# Editing a minibinder against a winged helix-turn-helix regulator

Our target was a winged helix-turn-helix transcriptional regulator from Bacillota, possibly just one domain of it: MESMTATAGILKLLANPVRLCLLQKLLGEGELNVSQITSCMDVSQSAISQHLAKLRLNGIVEARKAGNQVFYACRRDDIRDIMAALFKEER

We started from this 87-residue minibinder: SEEDEEARAYIEIGRALRSNGVLTERQFSAFIELVEAIDSSSSREVDALLLQFIIRKYRARRRGASEEDLDELFRRFMRRARRVASS

Structure prediction before any mutation:
Amino acid sequence: MESMTATAGILKLLANPVRLCLLQKLLGEGELNVSQITSCMDVSQSAISQHLAKLRLNGIVEARKAGNQVFYACRRDDIRDIMAALFKEER
Amino acid sequence: SEEDEEARAYIEIGRALRSNGVLTERQFSAFIELVEAIDSSSSREVDALLLQFIIRKYRARRRGASEEDLDELFRRFMRRARRVASS
Repeated sequence: MESMTATAGILKLLANPVRLCLLQKLLGEGELNVSQITSCMDVSQSAISQHLAKLRLNGIVEARKAGNQVFYACRRDDIRDIMAALFKEER
Repeated sequence: SEEDEEARAYIEIGRALRSNGVLTERQFSAFIELVEAIDSSSSREVDALLLQFIIRKYRARRRGASEEDLDELFRRFMRRARRVASS
């Protein structure tokens, strides 16, 4: 029940343009902090942090502290495959 | 409403899957009929089934699975999803 609920919520989490862009960046770059993400998106740092927190709380991304910075990564192969299926990873 | 927003999300997912060649035109039509039958009580399990189908088909396509094998993945998803939606 709990694992089915967590899986069921993923499609709705991905149905947001900012969160999709964040995931594309993380999957492509590997690991980024908020400053790096903000530099390539027209979205405020606080909004990006809120989206990342939502993705982290739902187990989509991981957070790692390094000094006074937090780095985020998406290491789930199922998320990578979903993103590729929805957006044609042609590169 | 929440059900309307959910139906829109499923429709957009279906359109993306058709556009990327994951669903044929016939499969897309069948999927849209399913979306019309989903309500809030069944949507959680259908989300999980759809997610599993997307991943399994994507991986199978990359491994060169036959068209028949890919069609079976879709038929299996639809059978399970219809069962959930009709209960």

The site joined two stretches of the target. One, near the N-terminus, included Ile10, Leu11 and Lys12. The other ran from Asp78 to Lys88, with Asp81 lying among hydrophobic neighbours. The binder faced them with helices 1 and 3.

Every structure and shift in binding you will meet came from computation, not experiment. Each candidate was compared with the best design so far, the parent sequence, and its edits were kept only if it scored higher.

## 1. Position 54

We began with histidine in place of Ile54, a helix 3 residue that only grazed the target's Leu11, Ile82 and Ala85. The candidate scored below the parent sequence. It had no reliable pose, but a polar ring probably suited those greasy neighbours poorly.

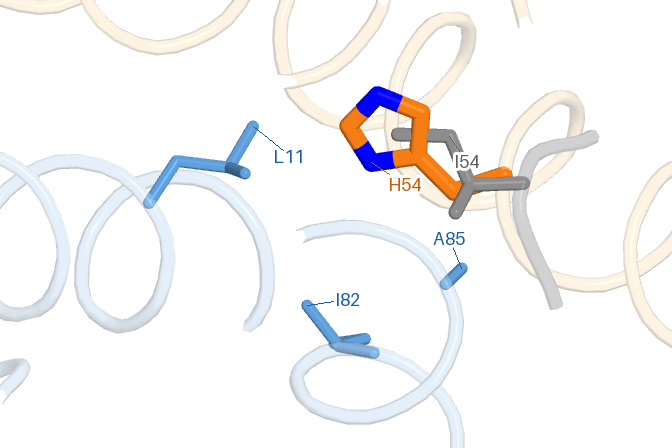
Histidine in place of Ile54 near the target's Leu11, Ile82 and Ala85, with old side chains gray, new ones orange and target residues blue in all close-ups. These views use one predicted model apiece and draw its polar contacts as dashes; a bond that most other predictions lack is treated as absent in the text.

## 2. Positions 6 and 57

Next came tyrosine in place of both Glu6 and Lys57. Glu6, on helix 1, formed a salt bridge with the target's Lys12, while Lys57, on helix 3, had no lasting contact. The pair was predicted to bind worse. With the placement uncertain, we could not tell which tyrosine mattered.

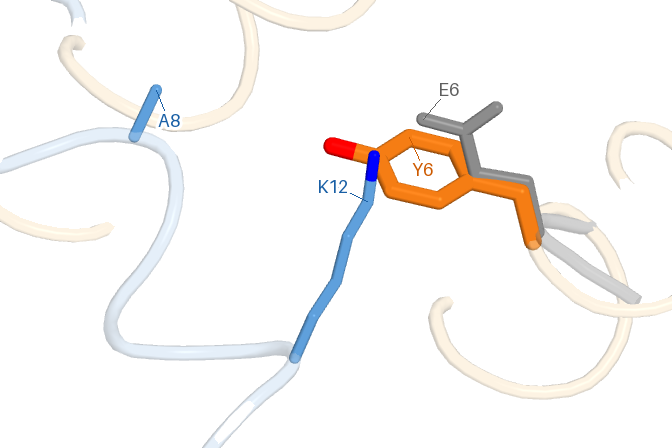
Tyrosine in place of Glu6, overlaid on the earlier pose near the target's Ala8 and Lys12.

## 3. Positions 51 and 59

This candidate had valine in place of Leu51 and tyrosine in place of Arg59, both on helix 3. The leucine lay against the target's Thr7, Ile10, Leu11 and Ile82, and the arginine paired with its Asp81. It underperformed in silico and found no dependable pose. Losing the charge pair was a plausible cause, though the edits were not separated.

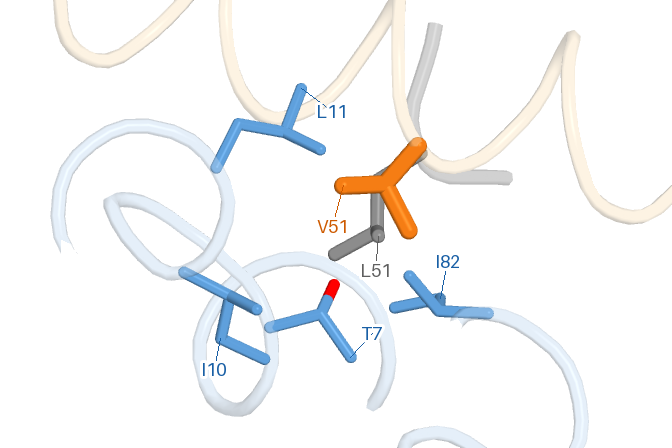
Valine in place of Leu51, with the target's Thr7, Ile10, Leu11 and Ile82.

## 4. Positions 6 and 58

Now consider alanine in place of Glu6, the partner of the target's Lys12, with serine in place of Tyr58, which rested on the target's Asp81, Ala84 and Ala85 from helix 3. Together they were expected to enhance affinity, and both entered the parent sequence.

Ser58 hydrogen-bonded to the backbone of the target's Asp81. Ala6 made no stable contact, and the binder's Asp47 also lost its salt bridge to the target's Lys12. Meanwhile the binder's Ala16 reached the target's Leu86, and its Leu17 and Val22 reached Ala85. Perhaps smaller side chains let the surfaces settle closer, but neither edit could be credited alone.

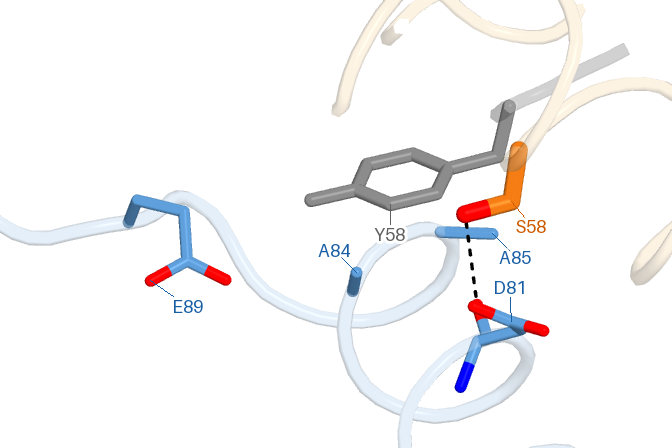
Serine in place of Tyr58, with the target's Asp81, Ala84 and Ala85.

## 5. Position 20

Then came glutamine in place of Asn20. From helix 1, the asparagine hydrogen-bonded to the target's backbone at Ala84 and Ala85 and touched Phe87 and Lys88. Predicted binding was far worse, with no trustworthy pose. The amide was still there, so one extra carbon probably carried it past its backbone partners.

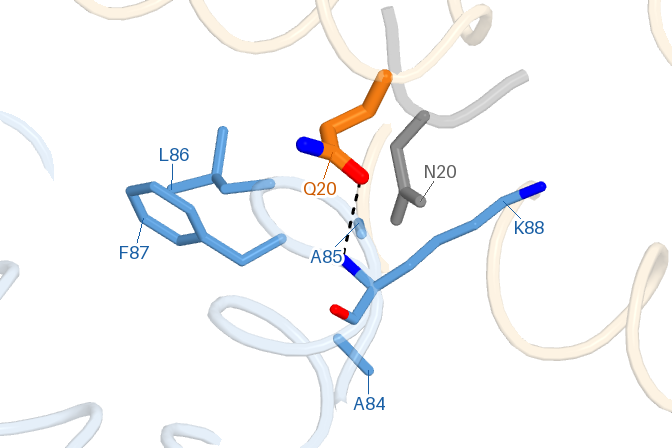
Glutamine in place of Asn20, beside target residues Ala84 through Lys88.

## 6. Positions 50 and 54

Here we had valine in place of Leu50 and glycine in place of Ile54, helix 3 residues that contacted the target's Leu11 and Ile82, respectively. The candidate scored far below the parent sequence. No clear pose emerged. Both edits removed hydrophobic bulk, and glycine may also have loosened the helix.

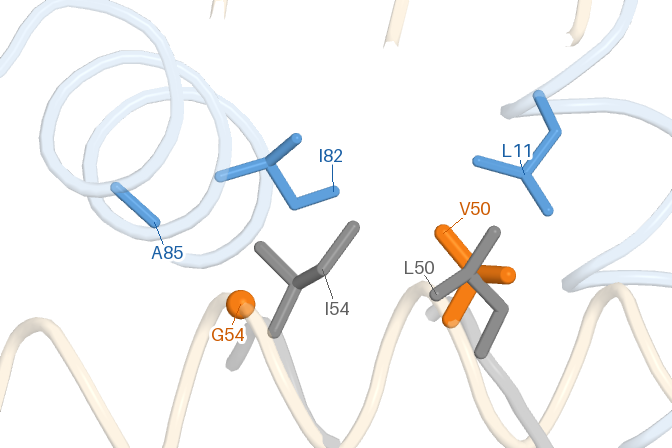
Glycine in place of Ile54 and valine in place of Leu50, near the target's Leu11, Ile82 and Ala85.

## 7. Positions 51 and 55

Staying on helix 3, take glutamine in place of Leu51 and aspartate in place of Ile55. Leu51 covered the target's Thr7, Ile10, Leu11 and Ile82, and Ile55 met its Asp78, Asp81 and Ile82. These edits were expected to hurt greatly, and the complex was left undefined. Putting an acid beside two target aspartates may have added repulsion to the loss of packing.

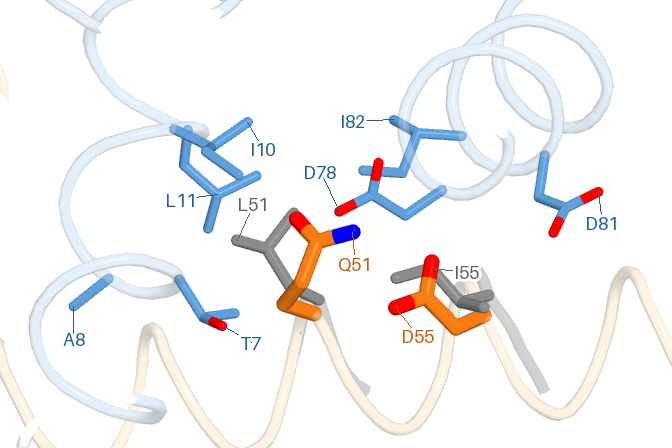
Glutamine in place of Leu51 and aspartate in place of Ile55, overlaid on the earlier pose near the target's Ile10, Leu11, Asp78, Asp81 and Ile82.

## 8. Position 47

The next edit was valine in place of Asp47, which sat on helix 3 against the target's Ala8 and Leu11. It was expected to reduce affinity. No firm pose resulted, and the old contacts offered little explanation, although valine is a mediocre helix former.

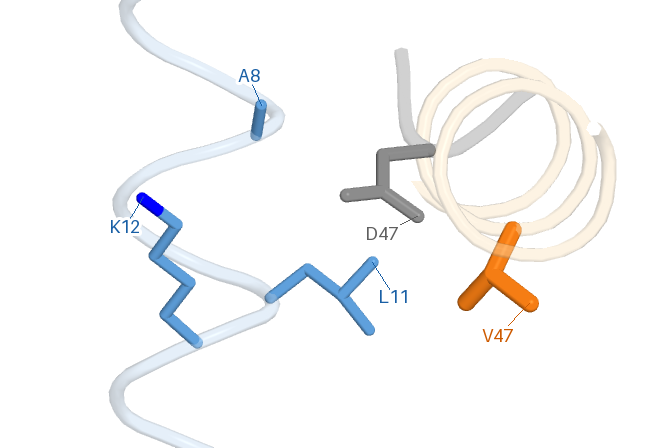
Valine in place of Asp47, with the target's Ala8, Leu11 and Lys12.

## 9. Positions 13 and 45

This candidate carried lysine in place of Ile13 and tyrosine in place of Glu45. Ile13, on helix 1, spanned the target's Leu11 and Leu86; Glu45, on helix 3, merely brushed its Met4. In silico, it underperformed by a wide margin and lacked a convincing pose. A charge between two target leucines was the likelier problem, though it was not tested alone.

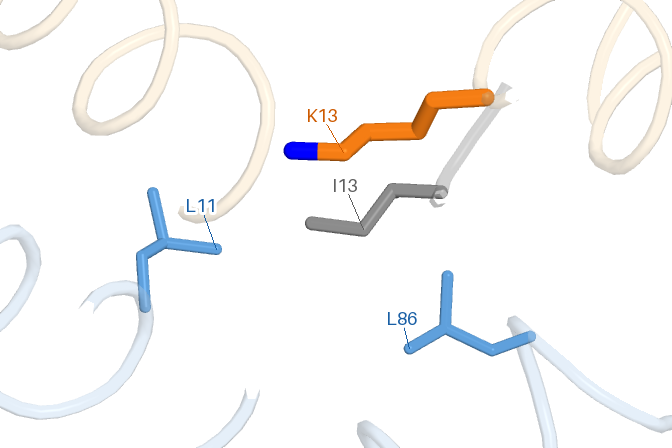
Lysine in place of Ile13, with the target's Leu11 and Leu86.

## 10. Position 62

What about isoleucine in place of Arg62? This helix 3 arginine made a second salt bridge to the target's Asp81. The candidate was predicted to bind far worse, and its placement became uncertain. Isoleucine has neither the charge nor the reach of arginine, which suggested that this bridge mattered.

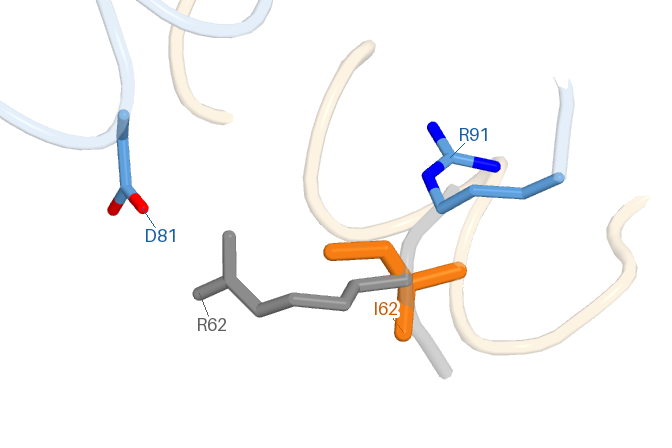
Isoleucine in place of Arg62, with the target's Asp81 and Arg91.

## 11. Positions 48 and 51

Next we had leucine in place of Ala48 and aspartate in place of Leu51. On helix 3, Ala48 touched the target's Met4, and Leu51 its Thr7, Ile10, Leu11 and Ile82. The result scored below the parent sequence.

Leu48 now met the target's Ala8, while Asp51 touched its Ile10 and hydrogen-bonded to the backbone of Ile10 and Leu11. The binder's Ile54 also picked up that leucine. The new bonds may not have repaid the cost of burying a charge.

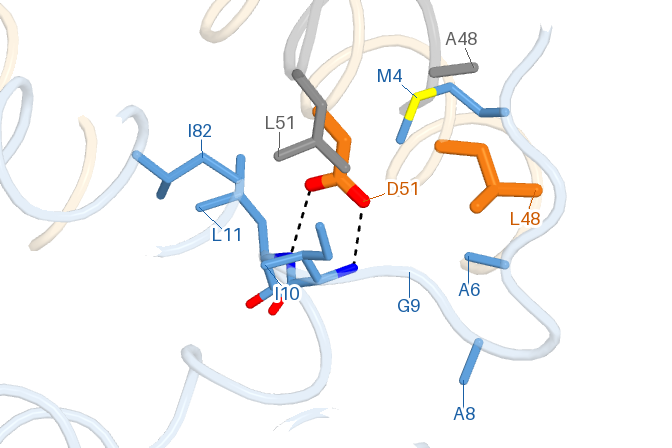
Aspartate in place of Leu51 and leucine in place of Ala48, near the target's Met4, Ala8, Ile10 and Leu11.

## 12. Position 10

Back on helix 1 came leucine in place of Tyr10, which had only glancing contact with the target's Leu11. The edit was expected to reduce affinity sharply, and no reliable pose was found. So light a contact did not explain this; the ring may have supported the binder's own fold.

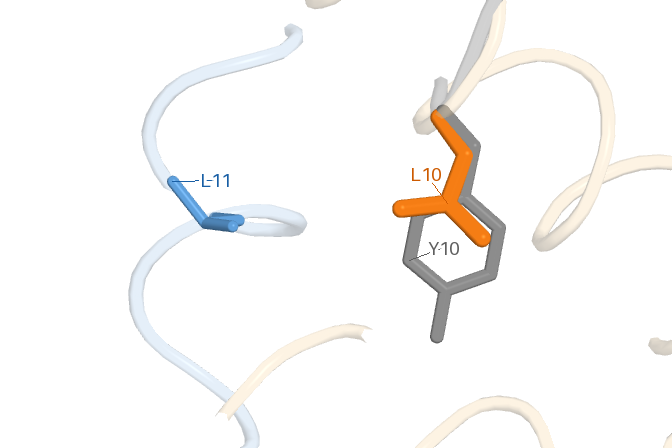
Leucine in place of Tyr10, beside the target's Leu11.

## 13. Positions 48 and 59

Now take glutamate in place of Ala48, beside the target's Met4, with methionine in place of Arg59, a partner of the target's Asp81. This candidate scored well below the parent sequence, without a settled pose. It both removed a salt bridge and added negative charge, and either could have contributed.

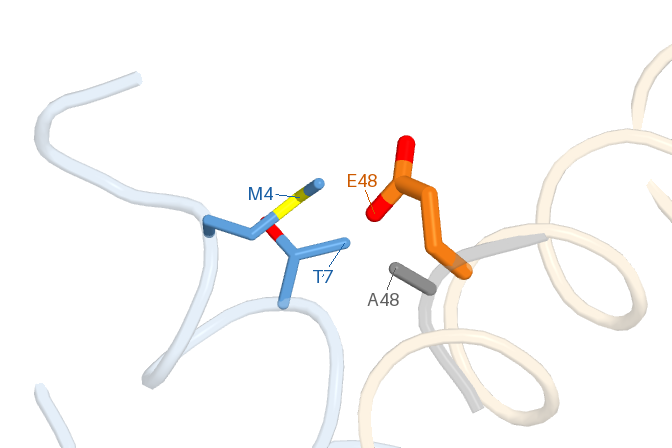
Glutamate in place of Ala48, with the target's Met4 and Thr7.

## 14. Positions 48 and 59, another pairing

The same positions then received valine in place of Ala48 and tyrosine in place of Arg59, again at the target's Met4 and Asp81. Modelled binding was much worse, and the pose unresolved. The missing arginine was a common thread with the previous candidate, but so was added bulk at position 48.

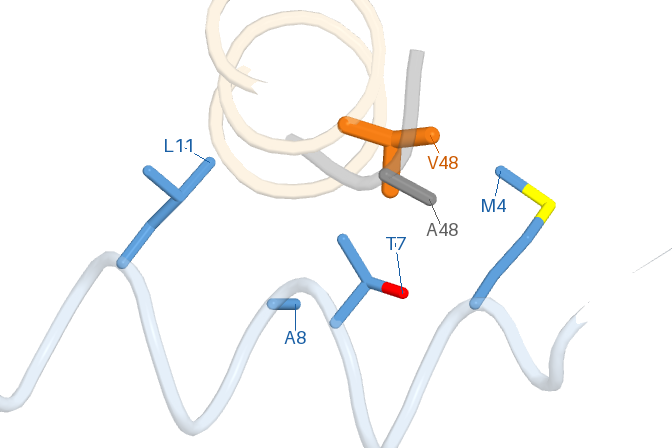
Valine in place of Ala48, with the target's Met4, Thr7, Ala8 and Leu11.

## 15. Position 16

Then came leucine in place of Ala16, a helix 1 residue touching the target's Leu86. The candidate scored far above the parent sequence and replaced it.

Leu16 contacted both Leu86 and Phe87 of the target. Elsewhere, the binder's Ala9 gained the target's Lys12, and its Ile55 lost Asp78. The longer side chain probably buried hydrophobic surface that alanine could not reach.

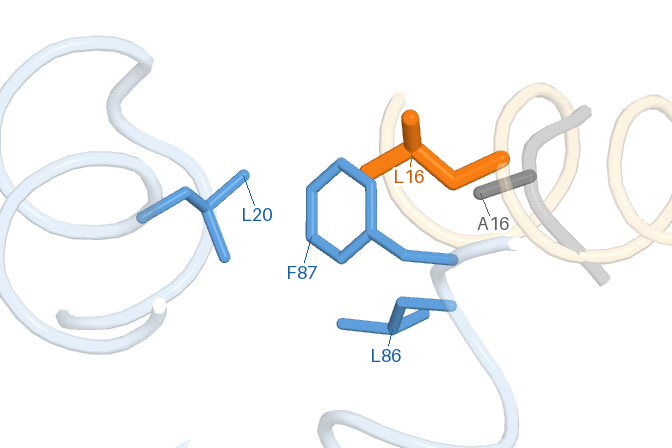
Leucine in place of Ala16, with the target's Leu20, Leu86 and Phe87.

## 16. Positions 47 and 59

This candidate had glutamate in place of Asp47, then touching the target's Ala8, and methionine in place of Arg59, still paired with its Asp81. It was predicted to bind much worse.

Glu47 hydrogen-bonded to the target's backbone at Leu11 and Lys12, but Met59 held no contact. The binder's Asn20 traded its bonds to the target's Ala84 and Ala85 for one to Leu86. The losses apparently outweighed the new bonds.

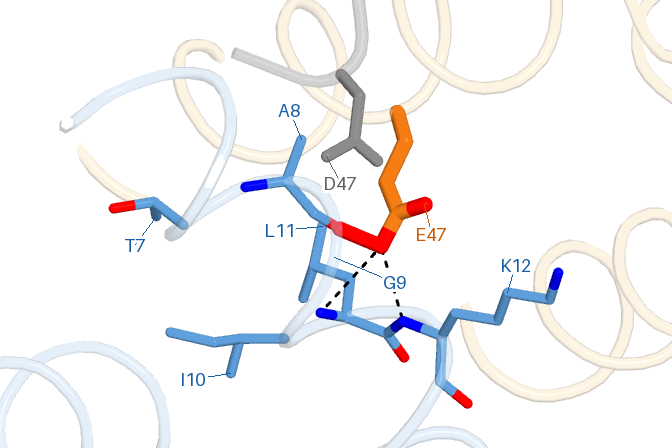
Glutamate in place of Asp47, beside target residues Thr7 through Lys12.

## 17. Position 17

Next was phenylalanine in place of Leu17, which lay on the target's Ala85 and Leu86 from helix 1. The edit was expected to hurt considerably.

Phe17 kept only the target's Leu86, which the binder's Leu16 lost. The binder's Asn20 again shifted its bonding from the target's Ala84 and Ala85 to Leu86, and Val22 met the target's Lys88. The ring was probably too bulky and displaced its neighbours.

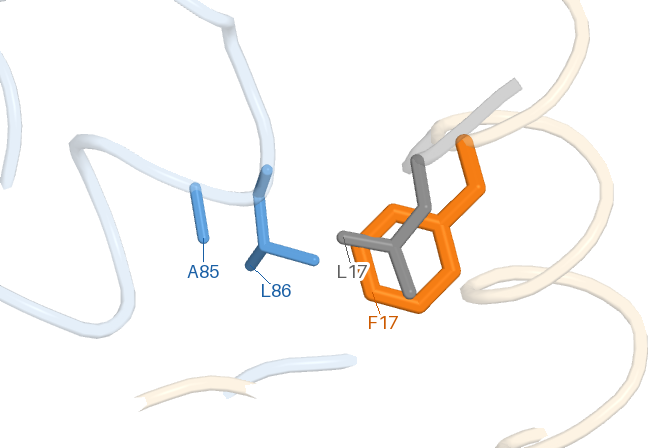
Phenylalanine in place of Leu17, with the target's Ala85 and Leu86.

## 18. Positions 47 and 62

Here we had serine in place of Asp47, next to the target's Ala8, and glutamine in place of Arg62, bridged to its Asp81. The pair underperformed badly in silico.

Ser47 kept its contact, but Gln62 had none. The binder's Asn20 lost its bond to the target's Ala84, and the binder's Arg61 came near the target's like-charged Lys88. As with isoleucine at position 62, the missing salt bridge was a likely contributor.

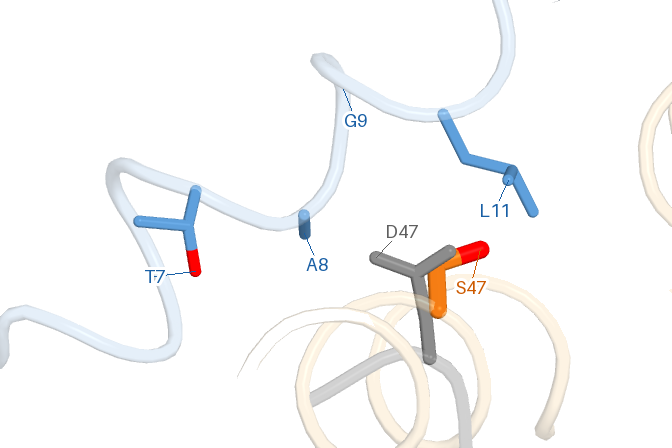
Serine in place of Asp47, with the target's Thr7, Ala8, Gly9 and Leu11.

## 19. Positions 38 and 51

This candidate combined valine in place of Ile38, a loop residue with no persistent target contact, and valine in place of Leu51, which touched the target's Thr7, Ile10, Leu11 and Ile82. It outperformed the parent sequence in silico, and both edits were kept.

Val38 stayed out of the interface, and Val51 retained only the target's Ile10 and Leu11. The binder's Asp47 moved from the target's Ala8 to Gly9 and hydrogen-bonded to the backbone of Ile10 and Leu11. A shorter side chain may have made room for this, though neither edit was isolated. Valine at 51 had also appeared in candidate 3, in a different background that lacked Arg59.

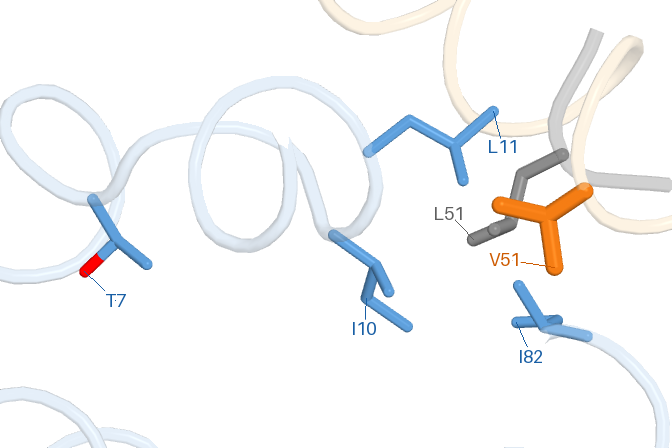
Valine in place of Leu51, with the target's Thr7, Ile10, Leu11 and Ile82.

## What the target wanted

Candidate 19 was the best overall: SEEDEAARAYIEIGRLLRSNGVLTERQFSAFIELVEAVDSSSSREVDALLVQFIIRKSRARRRGASEEDLDELFRRFMRRARRVASS

It carried Ala6, Leu16, Val38, Val51 and Ser58, had a confidently modelled interface, and was predicted to bind far better than the starting design.

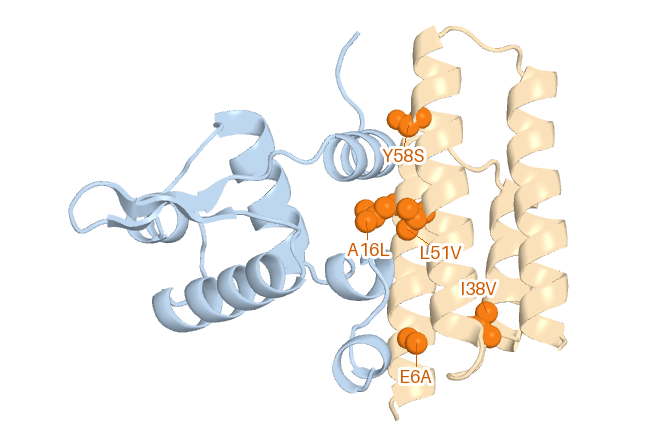
The final complex, with the target pale blue, the binder pale orange and side chains that differ from the start as orange spheres.

The predictions favored well-fitted hydrophobic side chains. The binder's Tyr10, Ile13, Leu50, Val51 and Ile54 surrounded the target's Leu11, with Ile54 and Ile55 on its Ile82. The binder's Leu16 covered the target's Leu86 and Phe87, the clearest gain from a single edit, and Leu17 covered Ala85 and Leu86.

Around that core, they favored short polar residues at binder positions 20, 47 and 58 (asparagine, aspartate and serine), all bonding to the target's backbone. They also favored arginines at 59 and 62 facing the target's Asp81, with the firmer evidence for 62. Salt bridges to the target's Lys12 appeared dispensable.

The predictions argued against lengthening Asn20, putting an aromatic ring at 17, trading Tyr10 for leucine, or removing either arginine. Polar or charged residues at 13, 51, 54 and 55 and larger ones at 48 were also disfavored, although most were tested only in pairs.